# Fitting a minibinder to a charged helix of ribosomal protein bS20

How does a protein grip a helix crowded with lysine and arginine? These side chains end in positive charges that can pair with acids, but their stems are hydrocarbon and can pack against nonpolar groups. At this site they mingle with glutamates, leucines and isoleucines, so a binder faces a patchwork of charge and grease.

The target is small ribosomal subunit protein bS20 from Actinomycetes, and the binder is a helical miniprotein of 93 residues. All structures and binding effects described here are computed; none is measured.

Target sequence: MANIKSQIKRNLTNEKRRLRNKAVKSELKTHVRRFRDAVDAGDVERAGETLRIASRKLDKAVSKGVIHANQAANKKSALARTHANLAAS

Starting binder: DELLEEYESGKIPSKELREFEKEVAKRAKKSKYYKELMKLSKSYEERDKNIDKVLNLIEEIVVDLVTDKEQLRLYLFIIIDLVPYEIEKRKEQ

In silico complex, binder last:
Amino acid sequence: MANIKSQIKRNLTNEKRRLRNKAVKSELKTHVRRFRDAVDAGDVERAGETLRIASRKLDKAVSKGVIHANQAANKKSALARTHANLAAS
Amino acid sequence: DELLEEYESGKIPSKELREFEKEVAKRAKKSKYYKELMKLSKSYEERDKNIDKVLNLIEEIVVDLVTDKEQLRLYLFIIIDLVPYEIEKRKEQ
Repeated sequence: MANIKSQIKRNLTNEKRRLRNKAVKSELKTHVRRFRDAVDAGDVERAGETLRIASRKLDKAVSKGVIHANQAANKKSALARTHANLAAS
Repeated sequence: DELLEEYESGKIPSKELREFEKEVAKRAKKSKYYKELMKLSKSYEERDKNIDKVLNLIEEIVVDLVTDKEQLRLYLFIIIDLVPYEIEKRKEQ
């Protein structure tokens, strides 16, 4: 008798805090994606700007306790390497 | 649920996942709740002030779109991520 929509709503109520944290993290994901788009377009200058923004957002997320410092350091390192490779080509 | 695991990995998405994301975004934008969602999410500050209402609107969109309970989380995560994407897109205009 309970339909899929009712089941979905009950599940979401139970996960509200987790979804809120996910929404905060989604900003980080978007800034990383914009960096990747600039790299894919070969736009070194825009890639540099988006890298700086993503790095600031990663640092802020660590201070908020949303991600661990190791996660932020690993991501920043990977993004910096990608940018350096683009700039050298 | 292999697509969900791929989505959460943060790796470069496969063609299958990219097409699924595009289809979900396309269907979400047709929802009657989409305009209000974007109105409450004009900026990160606005989205955060309205976060409970924003999540409720996302829930309503997902409820309308999902036909398979096993894909619920994937739909949710894609639409949650759509909001920041649209915020940044509007800044470029």

Each variant adds one binder mutation to the template, meaning the best design so far. A mutation is carried forward only if it improves predicted binding.

## V66Q

Q: Val66, in a binder loop, rests against the target's Ile8. If the binder carried V66Q, would its predicted binding get stronger?

A: No, it is predicted to weaken. The variant cannot be placed reliably on the target, so its contacts are unknown. A polar amide may be a poor partner for isoleucine.

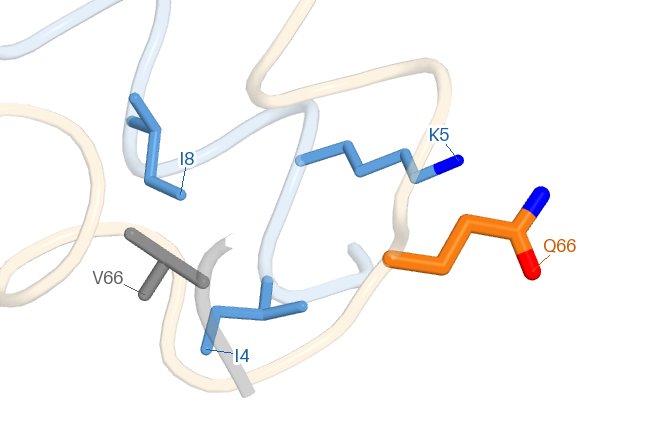
V66Q overlaid on the template's pose, with the old side chain gray, the new one orange, and target Ile4, Lys5 and Ile8 blue. These views use one predicted model apiece and draw its polar contacts as dashes; the text follows the consensus of the predictions, so the two can differ.

## P84R

Q: Pro84, in binder helix 5, sits against target Ser26, Glu27 and Thr30. True or false: the P84R variant is predicted to bind less tightly than the template.

A: True, and no dependable binding arrangement emerges. Arginine may be too long for this spot, and it adds positive charge facing an already basic target.

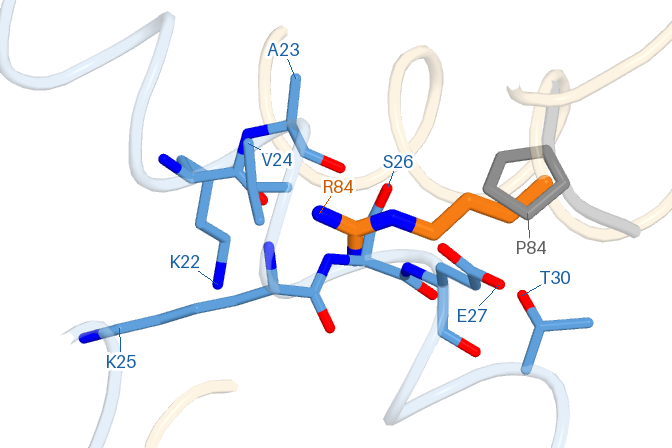
P84R superimposed on the template's pose near target Ser26, Glu27 and Thr30.

## F77Q

Q: Phe77, also in binder helix 5, leans on target Lys22. I'm curious: does F77Q leave the target more firmly bound?

A: No, less firmly, according to the prediction, which leaves the binder's position uncertain. Glutamine probably cannot replace the broad surface that a ring offers the lysine stem.

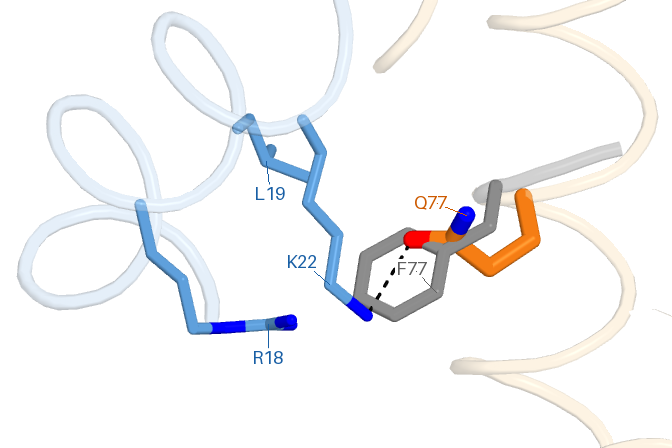
F77Q beside target Arg18, Leu19 and Lys22.

## D68A

Q: The binder's loop residue Asp68 only grazes target Ile4. Would binding get stronger with D68A?

A: No, it is expected to weaken, and the modelled complex is unreliable. So faint a contact does not explain the loss; the aspartate may instead help shape the binder's own loop.

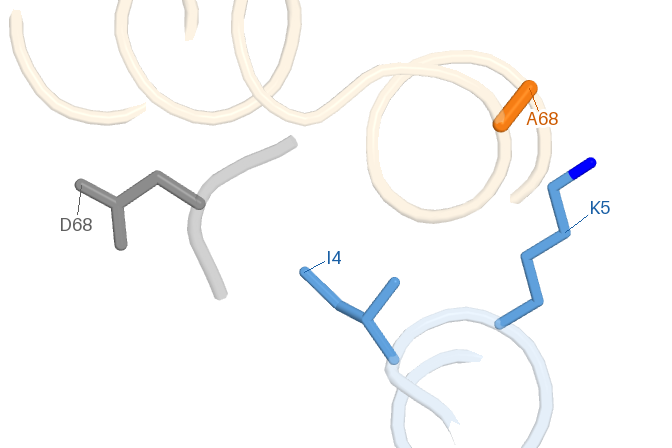
D68A laid over the template's pose near target Ile4 and Lys5.

## D81Y

Q: Asp81, in binder helix 5, touches target Lys29 and forms a salt bridge with it, a pairing of opposite charges. True or false: D81Y loosens predicted binding.

A: True. The new contacts cannot be read with confidence, but tyrosine has no charge to offer the lysine, and its bulk may also be hard to fit.

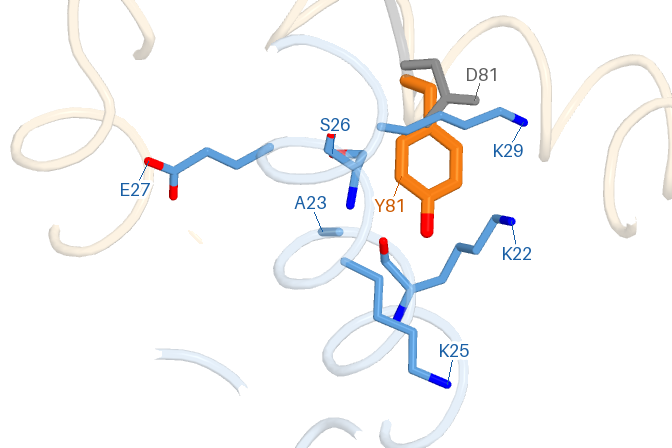
D81Y overlaid on the template's pose near target Lys22, Ser26 and Lys29.

## D68L

Q: Back at binder Asp68, which brushes target Ile4, leucine offers more nonpolar surface than alanine. Do you think D68L holds the target more firmly than the template does?

A: No, the computed hold is weaker, again without a trustworthy placement. Since small and large nonpolar replacements both lose, aspartate's charge or hydrogen bonding probably matters here.

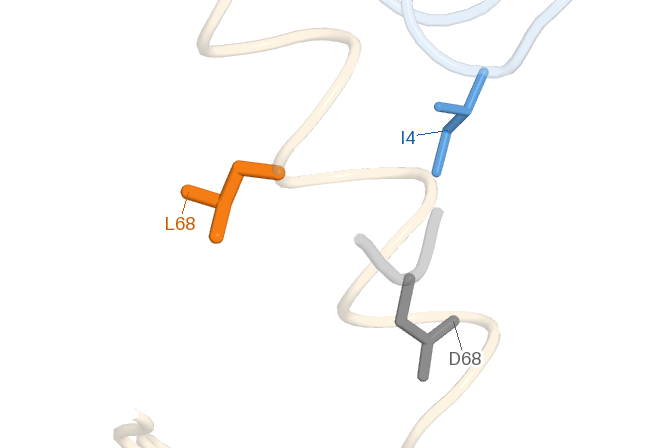
D68L superimposed on the template's pose beside target Ile4.

## F77Y

Q: F77Y adds a hydroxyl to the binder ring that lies against target Lys22. Would binding get stronger?

A: No, predicted binding stays about the same, and the template keeps Phe77. Tyr77 still meets target Lys22, although binder Ile51 loses contact with target Arg20. Alongside F77Q, this suggests that the aromatic ring is the useful feature.

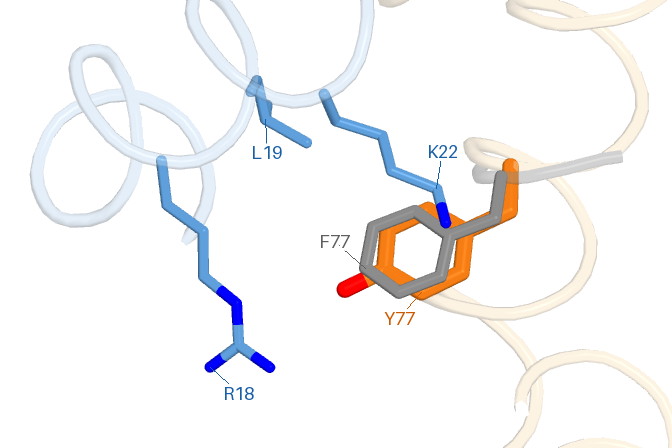
F77Y with target Arg18, Leu19 and Lys22.

## E59I

Q: Glu59, in binder helix 4, lies against target Leu12. True or false: the E59I variant binds less tightly than the template.

A: False; it is predicted to bind far more tightly and becomes the template. Ile59 contacts target Lys9, Leu12, Lys16 and Leu19. The leucines and lysine stems likely form a greasy patch that suits isoleucine, whereas covering a glutamate means stripping water from a charge.

Elsewhere, binder Tyr44 reaches target His31, and binder Arg47 and Asp52 gain salt bridges to target Glu27 and Lys16, respectively. Binder Asp64 and Arg73 lose theirs to target Lys5 and Glu15, and binder Val63 leaves target Ile8.

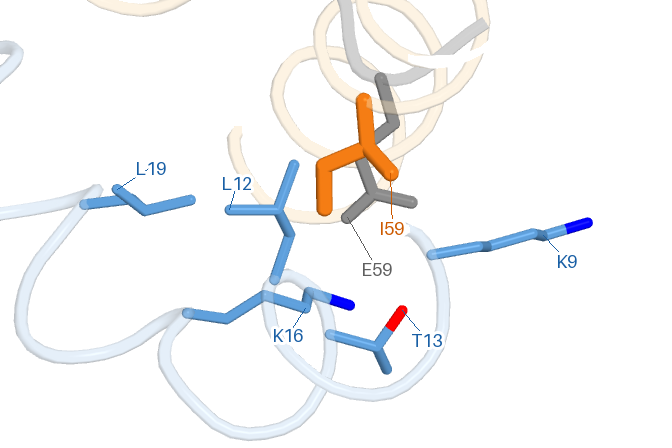
E59I among target Lys9, Leu12, Thr13, Lys16 and Leu19.

## R47Y

Q: Arg47, in binder helix 4, hydrogen-bonds to the backbone of target Ala23 and pairs with target Glu27, but lies near the target's positive Lys64. I wonder whether R47Y gives a firmer hold?

A: No, the predicted hold is less firm. Tyr47 only skims target Ala23 and Glu27. Losing the polar links apparently outweighs any relief from charge repulsion.

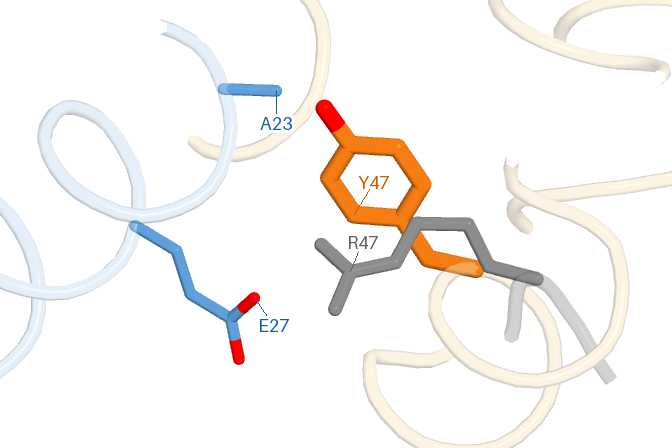
R47Y beside target Ala23 and Glu27.

## D48T

Q: Asp48, next along binder helix 4, forms a salt bridge with target Lys64. If the binder carried D48T, would binding strengthen?

A: No, it is predicted to weaken greatly. Thr48 makes no lasting target contact. The links that binder Tyr44, Arg47 and Asp52 gained with E59I also vanish, despite new ones such as binder Glu21 to target Arg33. The acid may help align this end of the helix.

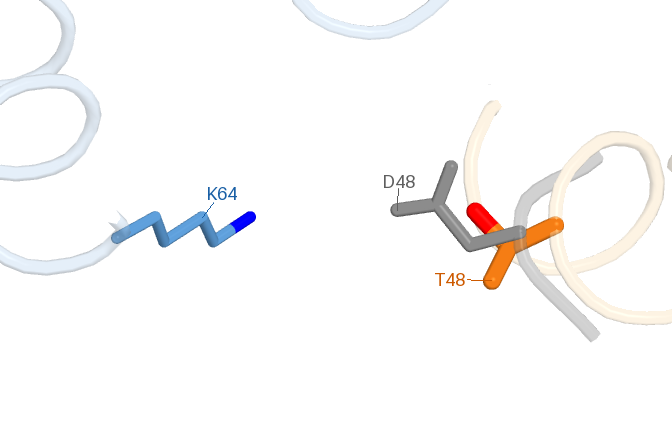
D48T with target Lys64.

## Y44R

Q: Tyr44, in binder helix 4, rests on target Glu27 and His31. True or false: the Y44R variant binds less tightly than the template.

A: True, far less tightly in the prediction. Arg44 touches target Glu27 but not His31. Binder Arg47 and Asp52 lose their salt bridges, and binder Ile59 leaves target Leu19. New target contacts from binder Tyr7 and Gly10 do not compensate, suggesting that the ring helps seat helix 4.

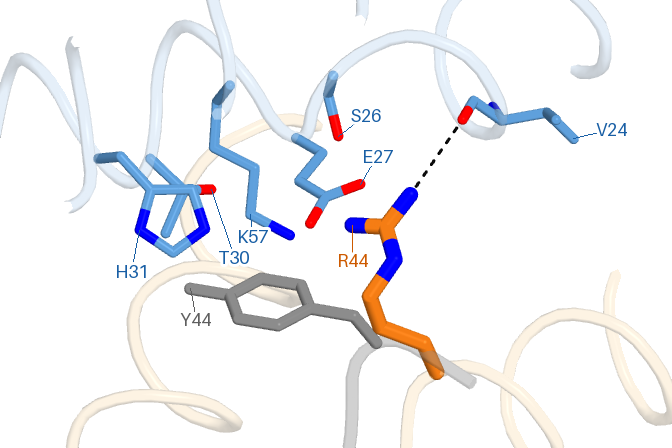
Y44R near target Glu27, Thr30 and His31.

## Y85E

Q: Tyr85, in binder helix 5, makes only glancing contact with target Thr30. What is your view: does Y85E leave the target more firmly bound?

A: No, the computed grip is about equal, so Tyr85 stays. Glu85 pairs with target Arg33, and the backbone of binder Ile80 hydrogen-bonds to target Ser26. Lost contacts from binder Ile59 to target Lys16 and binder Asp64 to target Lys5 may offset these gains.

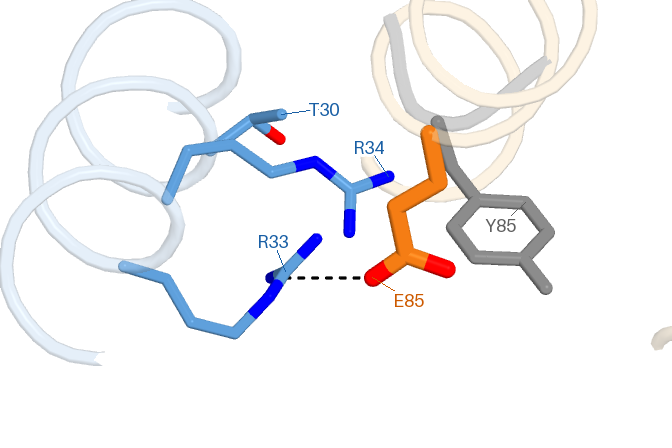
Y85E near target Thr30, Arg33 and Arg34.

## L55P

Q: Leu55, in binder helix 4, nestles against target Lys16, Leu19 and Arg20. Would L55P strengthen binding?

A: No, predicted binding falls sharply. Pro55 hardly reaches target Arg20, though binder Val62 picks up target Leu12. Proline is shorter and lacks the backbone hydrogen-bond donor that helices use, so it probably costs both packing and helix stability.

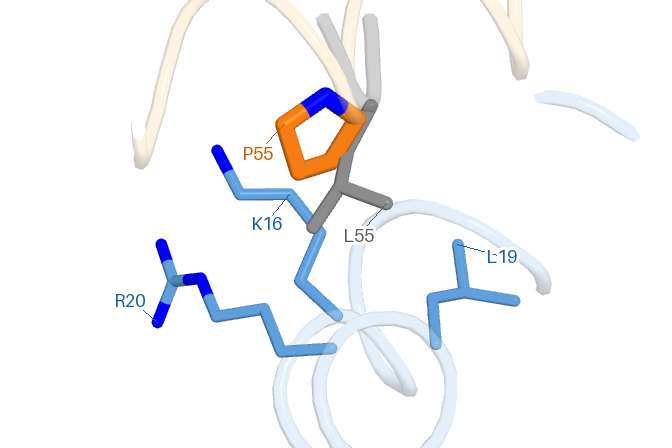
L55P facing target Lys16, Leu19 and Arg20.

## D52E

Q: Asp52, in binder helix 4, pairs with target Lys16. True or false: D52E, which lengthens the acid by one carbon, loosens binding.

A: True, modelled binding is weaker. Glu52 keeps the same salt bridge, so the contacts do not explain the result. A more flexible side chain may cost more to hold still.

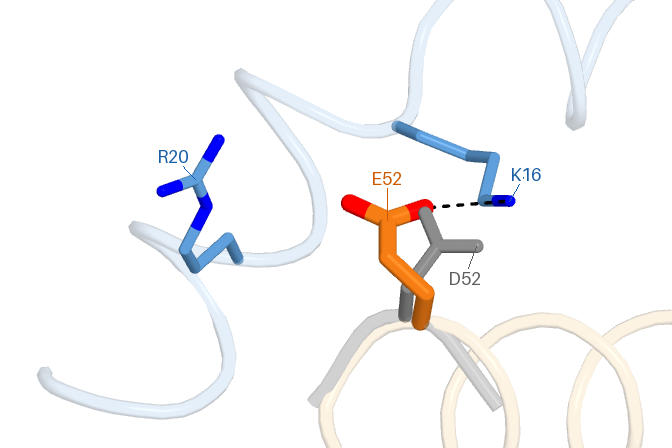
D52E beside target Lys16 and Arg20.

## L76A

Q: Leu76, in binder helix 5, presses on target Leu19 in the template. I'm curious: does L76A leave the target more firmly bound?

A: Yes, more firmly by prediction, so L76A joins E59I in the template. Ala76 scarcely meets target Leu19, but binder Val62 and Val66 gain contacts with target Leu12 and Ile8. The smaller residue may let neighbouring surfaces settle together, despite losses that include the salt bridge from binder Asp81 to target Lys29.

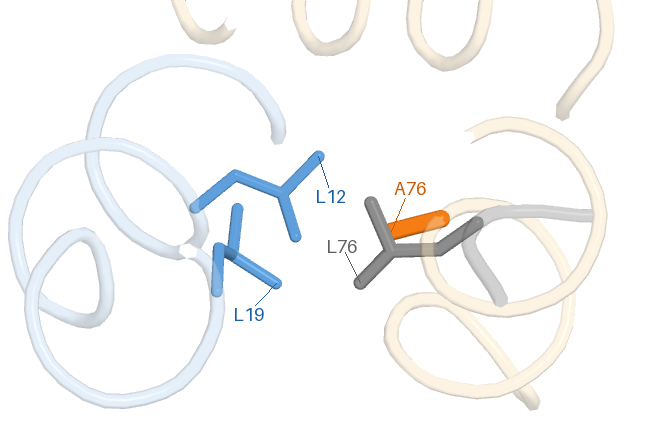
L76A with target Leu12 and Leu19.

## K69I

Q: The binder's loop residue Lys69 touches target Ile4 and hydrogen-bonds to target Gln7. If the binder carried K69I, would binding get stronger?

A: No, it is expected to stay about the same, and Lys69 is retained. Ile69 meets target Ile8 instead, while binder Val63 loses its backbone hydrogen bond to target Lys5. The new nonpolar contact may roughly balance what is lost.

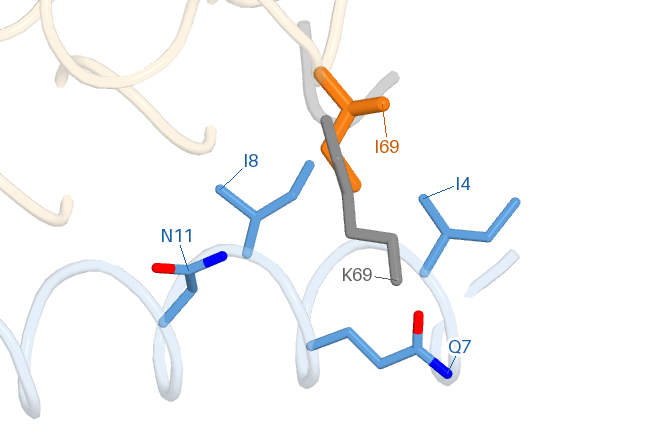
K69I near target Ile4, Gln7, Ile8 and Asn11.

## L55I

Q: Binder Leu55 still contacts target Lys16, Leu19 and Arg20. True or false: L55I, which keeps the size but moves the branch point, binds less tightly than the template.

A: True, and the predicted loss is large. Ile55 keeps target Leu19 and Arg20 but misses Lys16, which also loses its bridge to binder Asp52. Binder Asp81 switches from target Lys22 to Lys29. Together with L55P, this suggests a need for leucine's particular shape and its ease in a helix.

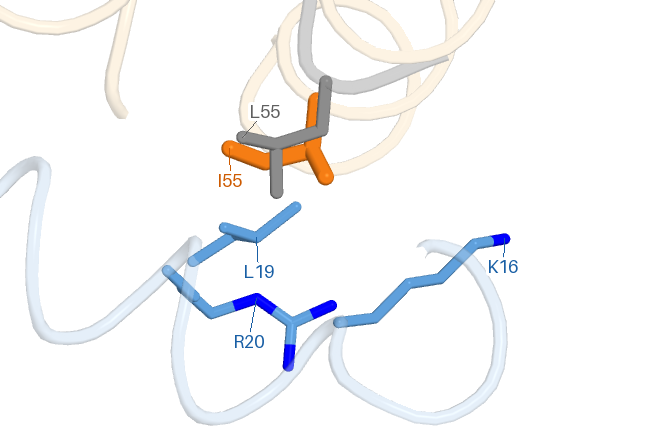
L55I facing target Lys16, Leu19 and Arg20.

## What this target wants from a binder

The best design is E59I+L76A, with a confidently modelled interface and far better predicted binding than the start.

Final binder: DELLEEYESGKIPSKELREFEKEVAKRAKKSKYYKELMKLSKSYEERDKNIDKVLNLIIEIVVDLVTDKEQLRLYAFIIIDLVPYEIEKRKEQ

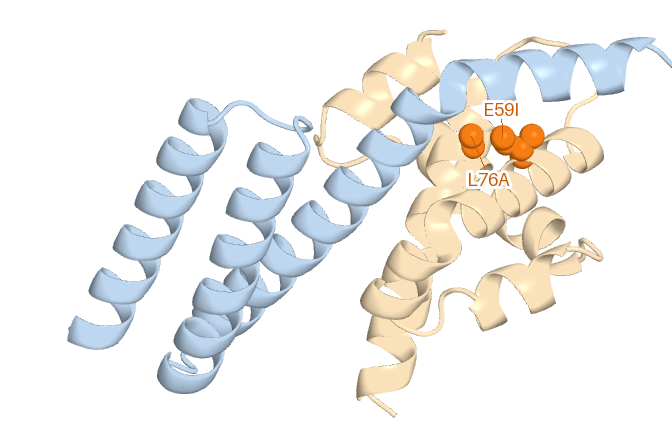
The final complex, with the target pale blue, the binder pale orange and the E59I+L76A side chains as orange spheres.

The predictions favor nonpolar packing against the target's Leu12, Leu19 and nearby lysine stems. On the binder, this means isoleucine at 59, leucine specifically at 55, an aromatic ring at 77 and a small residue at 76. Binder Val66 covers target Ile8 toward one end, while binder Tyr44 and Pro84 cover the stretch from target Ser26 to His31 at the other.

Around this core, they favor well-placed charges: binder Arg47 for target Glu27, the short Asp52 for target Lys16 and Arg20, and Asp81 for target Lys22. Binder Asp48 and Asp68 also appear worth keeping, although neither forms a salt bridge to the target in the final model. Binder positions 69 and 85 tolerate the replacements tried.

The predictions disfavor an acid on the greasy patch, glutamine at binder positions 66 or 77, a long positive side chain at 84, and proline or isoleucine at 55. Even on so basic a target, an extra salt bridge need not improve predicted binding, and a seemingly conservative swap can reduce it.